# Tuning a minibinder against an FtsZ C-terminal domain-containing protein

The surface this binder covered was a largely hydrophobic patch with polar edges, formed by two loops, a helix and a strand. It belonged to a cell division protein FtsZ C-terminal domain-containing protein from Prevotellaceae, and the 81-residue binder met it mainly through two helices. All structures and binding outcomes here were predicted from modelled interfaces, not measured.

Target sequence: MKTERVNSLLAEIVSSQGFINIDQNDVDSFKANVGDIDAEKVSGKIEEIGVMLDNAISSIIERNDSKQVKGLLFVIRLPQDNCFMENINNIHEVIDKLGEELECKWGISTMDNLQNDQFELIVVIGF

Starting binder: SNYINDKPLKMMLSSFEVELAKYKIVKKYEEELDKKEVKKIKEVAKFQRKFLKRLLEDNPDYFKENPEVYEEAKKIYEELN

The two are predicted to dock like this:
């Protein structure tokens, strides 16, 4: 079920620990400021974070009838041995495309079990 | 609480220093540089300033216990202005 999948991904976001954390209060506030929500988890090569964030956002919007985005919530999970800003500097371009009145929350965490050239991303969009 | 691991944090701070150096060059020589590159470096600096603000705010116990690291991060944050 979509609702169970989305709730599971939100719980996974809250359990993600690292540099910038999203807690349950952040999730509750996000949900209060948007209507329907949908989410996606992706993984890939660390140099592709920006492209994959953009693709995930586009995919979620398209399957939700291209409704207006009112909120964006995501966490990027990095390998412990590859936490360089050069790999995430371009996410600002993706965020800026969605507009200035967007409810936007994000986190950056680490994972022990990632290969050094890999990342995970959990993206939540509110309509 | 102390969610930060020292090794990833040291990598991250090293990255901020590199990007700060690029930003300082842009601030000093902006009129002599390609306008697209200047804009890109400024946008990266703006994002990194937001990142550092969140890092400092979200990890108060860590920086309380590690004041030298706090001063380093705070200095970079202020220089990205």

Each step made substitutions in the running best binder and was compared with it.

## The edge of the target helix

Step 1 was V18R+E43K. V18, in binder helix 1, had no stable partner, while E43, in helix 2, lay against target H92. The predicted effect was positive, and the pair entered the running best. R18 formed a salt bridge with target E86, and K43 stayed against H92. The new charge pair plausibly helped, though neither substitution was tested alone.

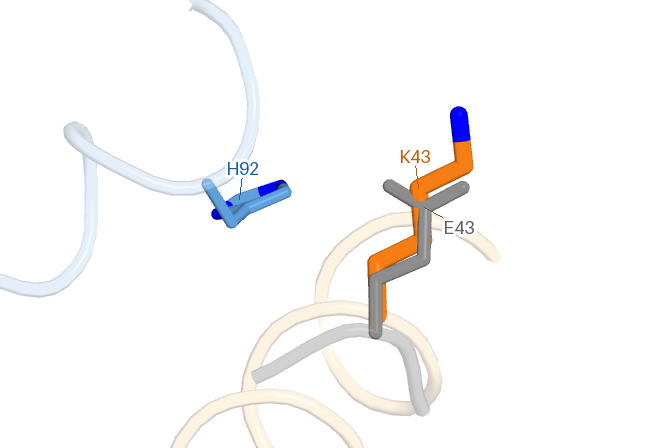
E43K beside target H92, with the old side chain gray, the new one orange and target residues blue. These views use one predicted model apiece and draw its polar contacts as dashes; a bond that most other predictions lack is treated as absent in the text.

## Binder helix 1 and the N-terminal loop

Step 2, M11W+M12V, changed neighbouring methionines. M11 had lain along target D81 through F84, and M12 against target F19, C83 and M85. The variant was predicted to bind far worse. No reliable pose emerged; perhaps a bulky ring and a short branched chain could not mould to this surface as flexible methionines did.

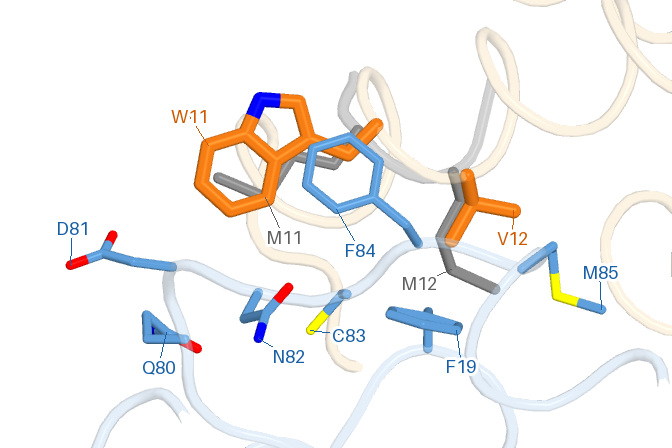
M11W+M12V with target F19 and Q80 through M85.

In step 3, M12W+S15K replaced the same M12 along with S15, which touched target M85 and hydrogen-bonded to its backbone and to E86. A large reduction in affinity was expected. The binder's placement became uncertain, possibly because the larger side chains crowded a close-fitting site.

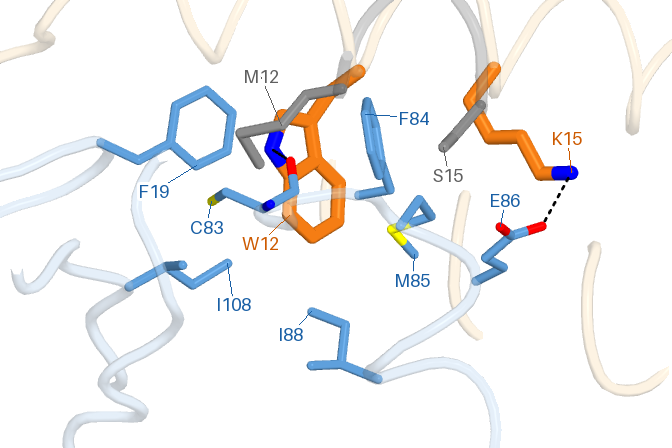
M12W+S15K near target F19, C83, M85 and E86.

Step 4 made Y3Q+N5V in the binder's N-terminal loop, where Y3 had no consistent contact and N5 only grazed target F19 and Q80. Predicted binding was essentially unchanged, so the running best stood. Q3 reached target Q17 and V5 brushed Q80, while binder I4 and P8 lost target F19 and T110, respectively. These peripheral positions seemed tolerant.

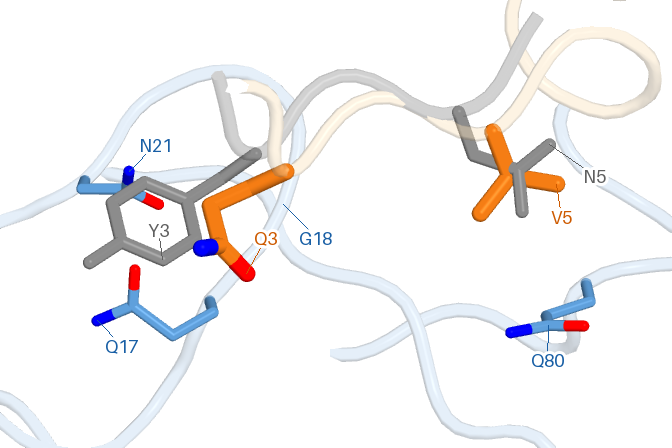
Y3Q+N5V near target Q17, G18, N21 and Q80.

## Both binder helices on the hydrophobic patch

Step 5, M11Y+K50V, replaced the methionine along the target's D81–F84 loop and a helix 2 lysine resting on target W106. The predicted effect was negative. Y11 kept target D81 and F84 but lost N82 and C83, and V50 scarcely reached W106. Looser packing at either site could have been responsible.

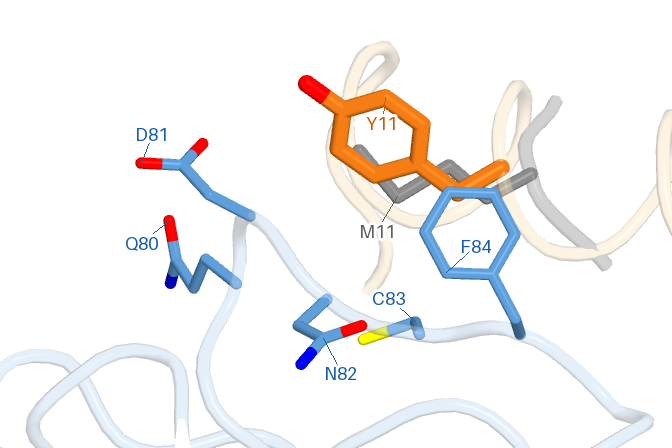
M11Y against target Q80 through F84.

Step 6 brought F47I+D58V to helix 2. F47 had sat against target I91 and H92, and D58 had skimmed target I20. This pair was expected to reduce affinity. I47 retained only H92, while V58 settled against I20. That added packing may not have offset losing the aromatic ring or the polar aspartate.

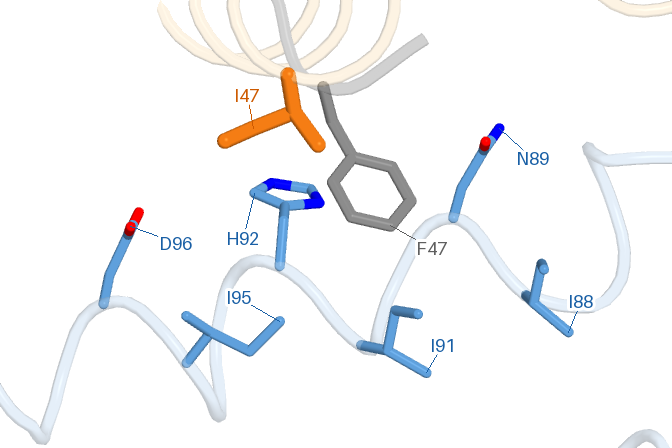
F47I near target I88, I91 and H92.

In step 7, F47L+F51K changed that same ring together with F51, which nestled among target I20, M85, I88 and W106. Much worse binding was predicted, and the complex could not be modelled reliably. Burying a lysine's charge among nonpolar side chains is costly, which made F51K a likely culprit, although F47L may have contributed.

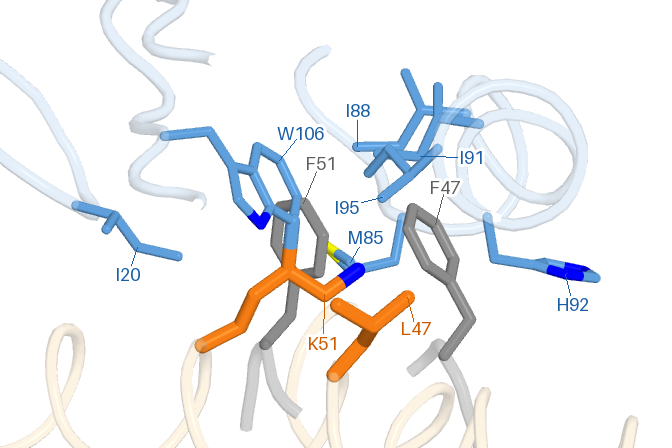
F47L+F51K among target I20, M85, I88, H92 and W106.

Step 8 was M11S+F47Y, altering the binder's contacts with the target's D81–F84 loop and with its I91 and H92. The predicted effect was strongly negative. With no trustworthy pose, the cause stayed open: serine may have covered too little of the loop, or tyrosine's hydroxyl may have fitted poorly.

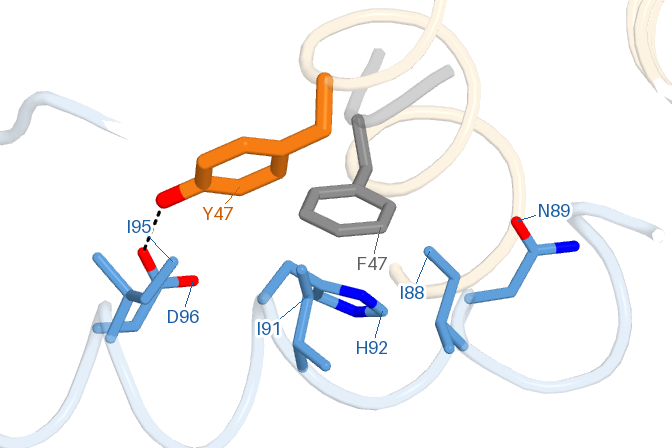
F47Y beside target I88, N89, I91 and H92.

Step 9, I4V+S15I, shortened a loop residue touching target F19 and replaced the serine bonded to target M85 and E86. Affinity was expected to fall sharply. No dependable arrangement was found. Isoleucine is bulkier than serine and lacks its hydroxyl, so it looked like the more disruptive substitution.

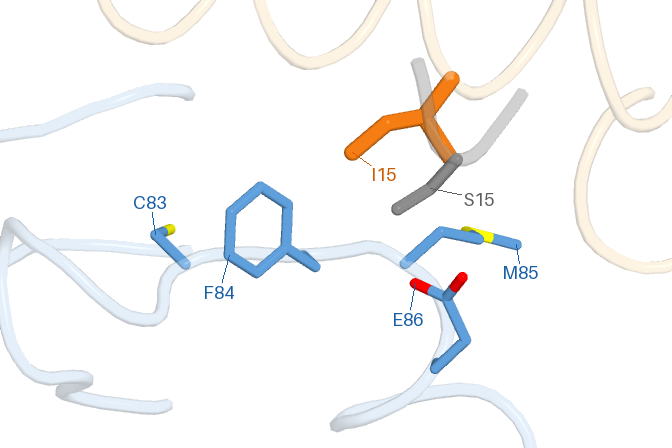
S15I next to target C83 through E86.

Step 10 combined L9E+F47V. L9, in helix 1, had lightly touched target F19, and F47 had met target I91 and H92. The design was predicted to bind far worse and had no well-defined pose. A charge beside F19 and a much smaller side chain against the target helix could each have undermined hydrophobic packing.

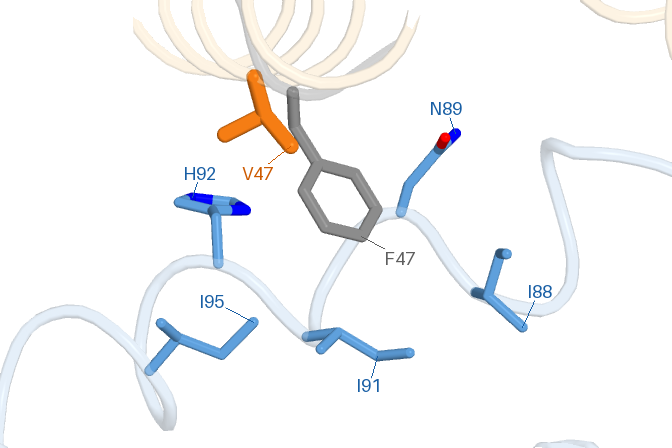
F47V facing target I88, I91, H92 and I95.

## The target's loop backbones and the M85 region

Step 11 was P8A+M11Q, both in helix 1. P8 had contacted target F19, Q80, C83 and T110, beside M11 on the D81–F84 loop. The predicted effect was neutral, and the pair was not kept. A8 retained F19 and C83, while Q11 hydrogen-bonded to the backbone of target D81, N82 and C83. New polar bonds may have balanced lost packing.

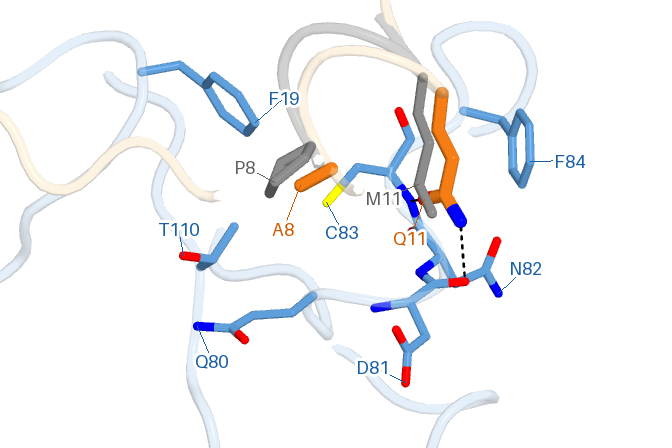
P8A+M11Q with target F19, Q80 through F84, and T110.

Step 12, S15A+N59D, removed the hydroxyl bonded to target M85 and E86 and changed a loop asparagine bonded to the backbone of target F19. The pair was expected to reduce affinity greatly, and its binding mode was unresolved. Neither alanine nor charged aspartate can donate a side-chain hydrogen bond, a possible problem at both sites.

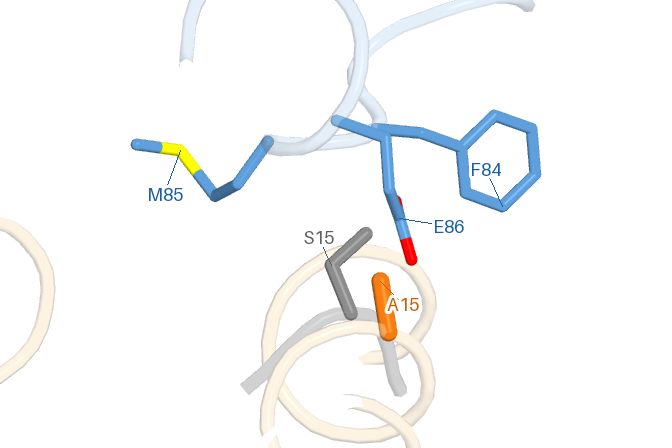
S15A laid onto the earlier design's pose, near target F84, M85 and E86.

In step 13, M11Q+Q48Y changed the methionine on the target's D81–F84 loop and a helix 2 glutamine hydrogen-bonded to target N89. The variant was predicted to bind better and became the running best. Q11 bonded to the backbone of target D81 and C83. Y48 kept the N89 bond, added one to the backbone of target E86, and lay against M85 and N89. Tyrosine's combination of ring and hydroxyl probably suited this partly polar spot, though its share was not isolated.

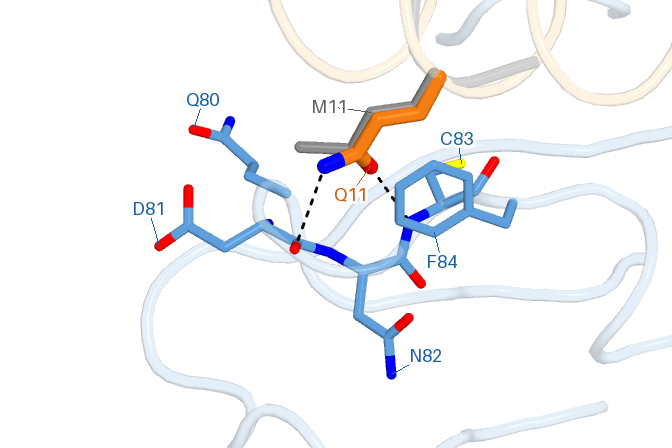
M11Q along target Q80 through F84.

Step 14, Q11P+F16L, replaced that backbone-bonding glutamine and a helix 1 phenylalanine resting on target M85. The predicted effect was negative. P11 touched only target F84, L16 still met M85, and binder E19 came near the like-charged target E86. Lost hydrogen bonds, helix strain from proline or charge repulsion could have explained it.

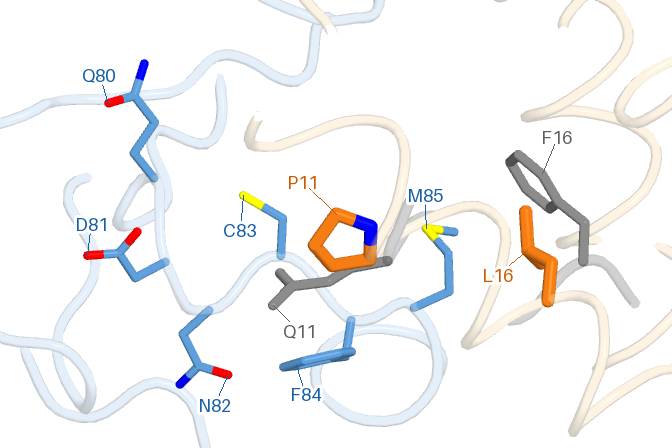
Q11P+F16L with target Q80 through M85.

Step 15 was P8A+A73L. P8 still touched target F19, Q80, C83 and T110, whereas A73, in helix 4, had no lasting target contact. The pair was expected to enhance affinity and was carried forward. A8 kept F19 and C83, binder N5 settled against Q80, and L73 stayed off the interface. Other contacts disappeared, including the bond from binder Y48 to target E86, so the contacts did not explain the gain.

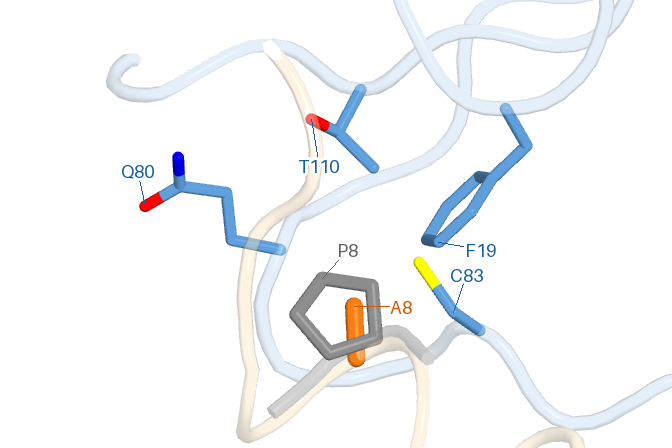
P8A among target F19, Q80, C83 and T110.

Step 16 made D58H+N59S, at residues then hydrogen-bonded to the backbone of target N21 and F19, respectively. Worse binding was predicted. H58 found no stable partner and S59 only brushed F19, suggesting that the binder had lost its hold on this loop's backbone.

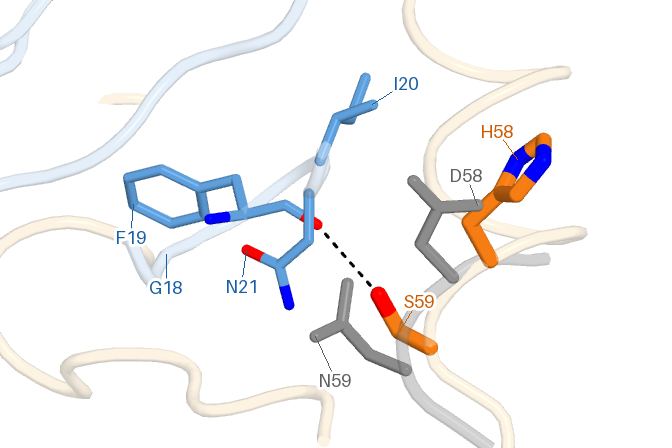
D58H+N59S beside target G18 through N21.

Step 17, F16L+Y48F, altered two rings lying against target M85, with Y48 also bonded to target N89. Affinity was expected to drop. L16 lost M85, while F48 kept its packing but not the hydrogen bond. Either loss could have mattered, since F16L had also been part of step 14.

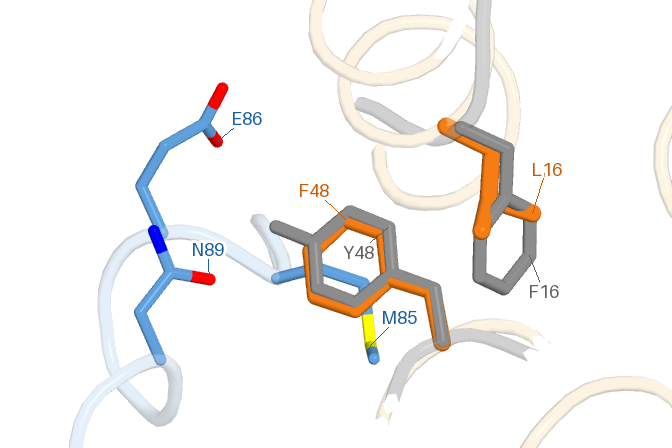
F16L+Y48F near target M85, E86 and N89.

## The whole interface

The overall best came from step 15, carried P8A+M11Q+V18R+E43K+Q48Y+A73L, and was predicted to bind far better than the start, with a confidently modelled interface.

Its sequence: SNYINDKALKQMLSSFERELAKYKIVKKYEEELDKKEVKKIKKVAKFYRKFLKRLLEDNPDYFKENPEVYEELKKIYEELN

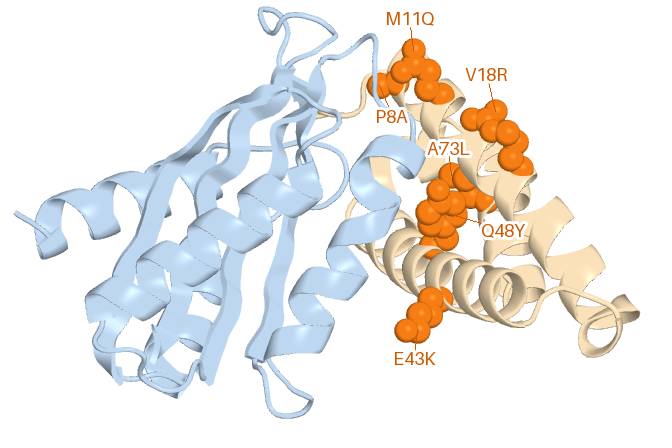
The final complex, with the target pale blue, the binder pale orange and side chains that differ from the start as orange spheres.

The predictions favored a hydrophobic centre of binder M12, F16, F47 and F51, covering target F19, I20, M85, I88 and W106. Around it, they favored polar side chains that reached the target's backbone: Q11, a small S15, D58 and N59. The best design also offered a tyrosine at 48 to target N89 and an arginine at 18 to target E86, while binder positions 3, 5 and 8 appeared more forgiving.

Because substitutions came in pairs, individual blame remained an inference. Still, predicted binding fell in every variant that replaced binder M12, S15, F16, F47, D58 or N59. The predictions also argued against charges at binder positions 9 and 51, and against aromatic residues, serine or proline at 11.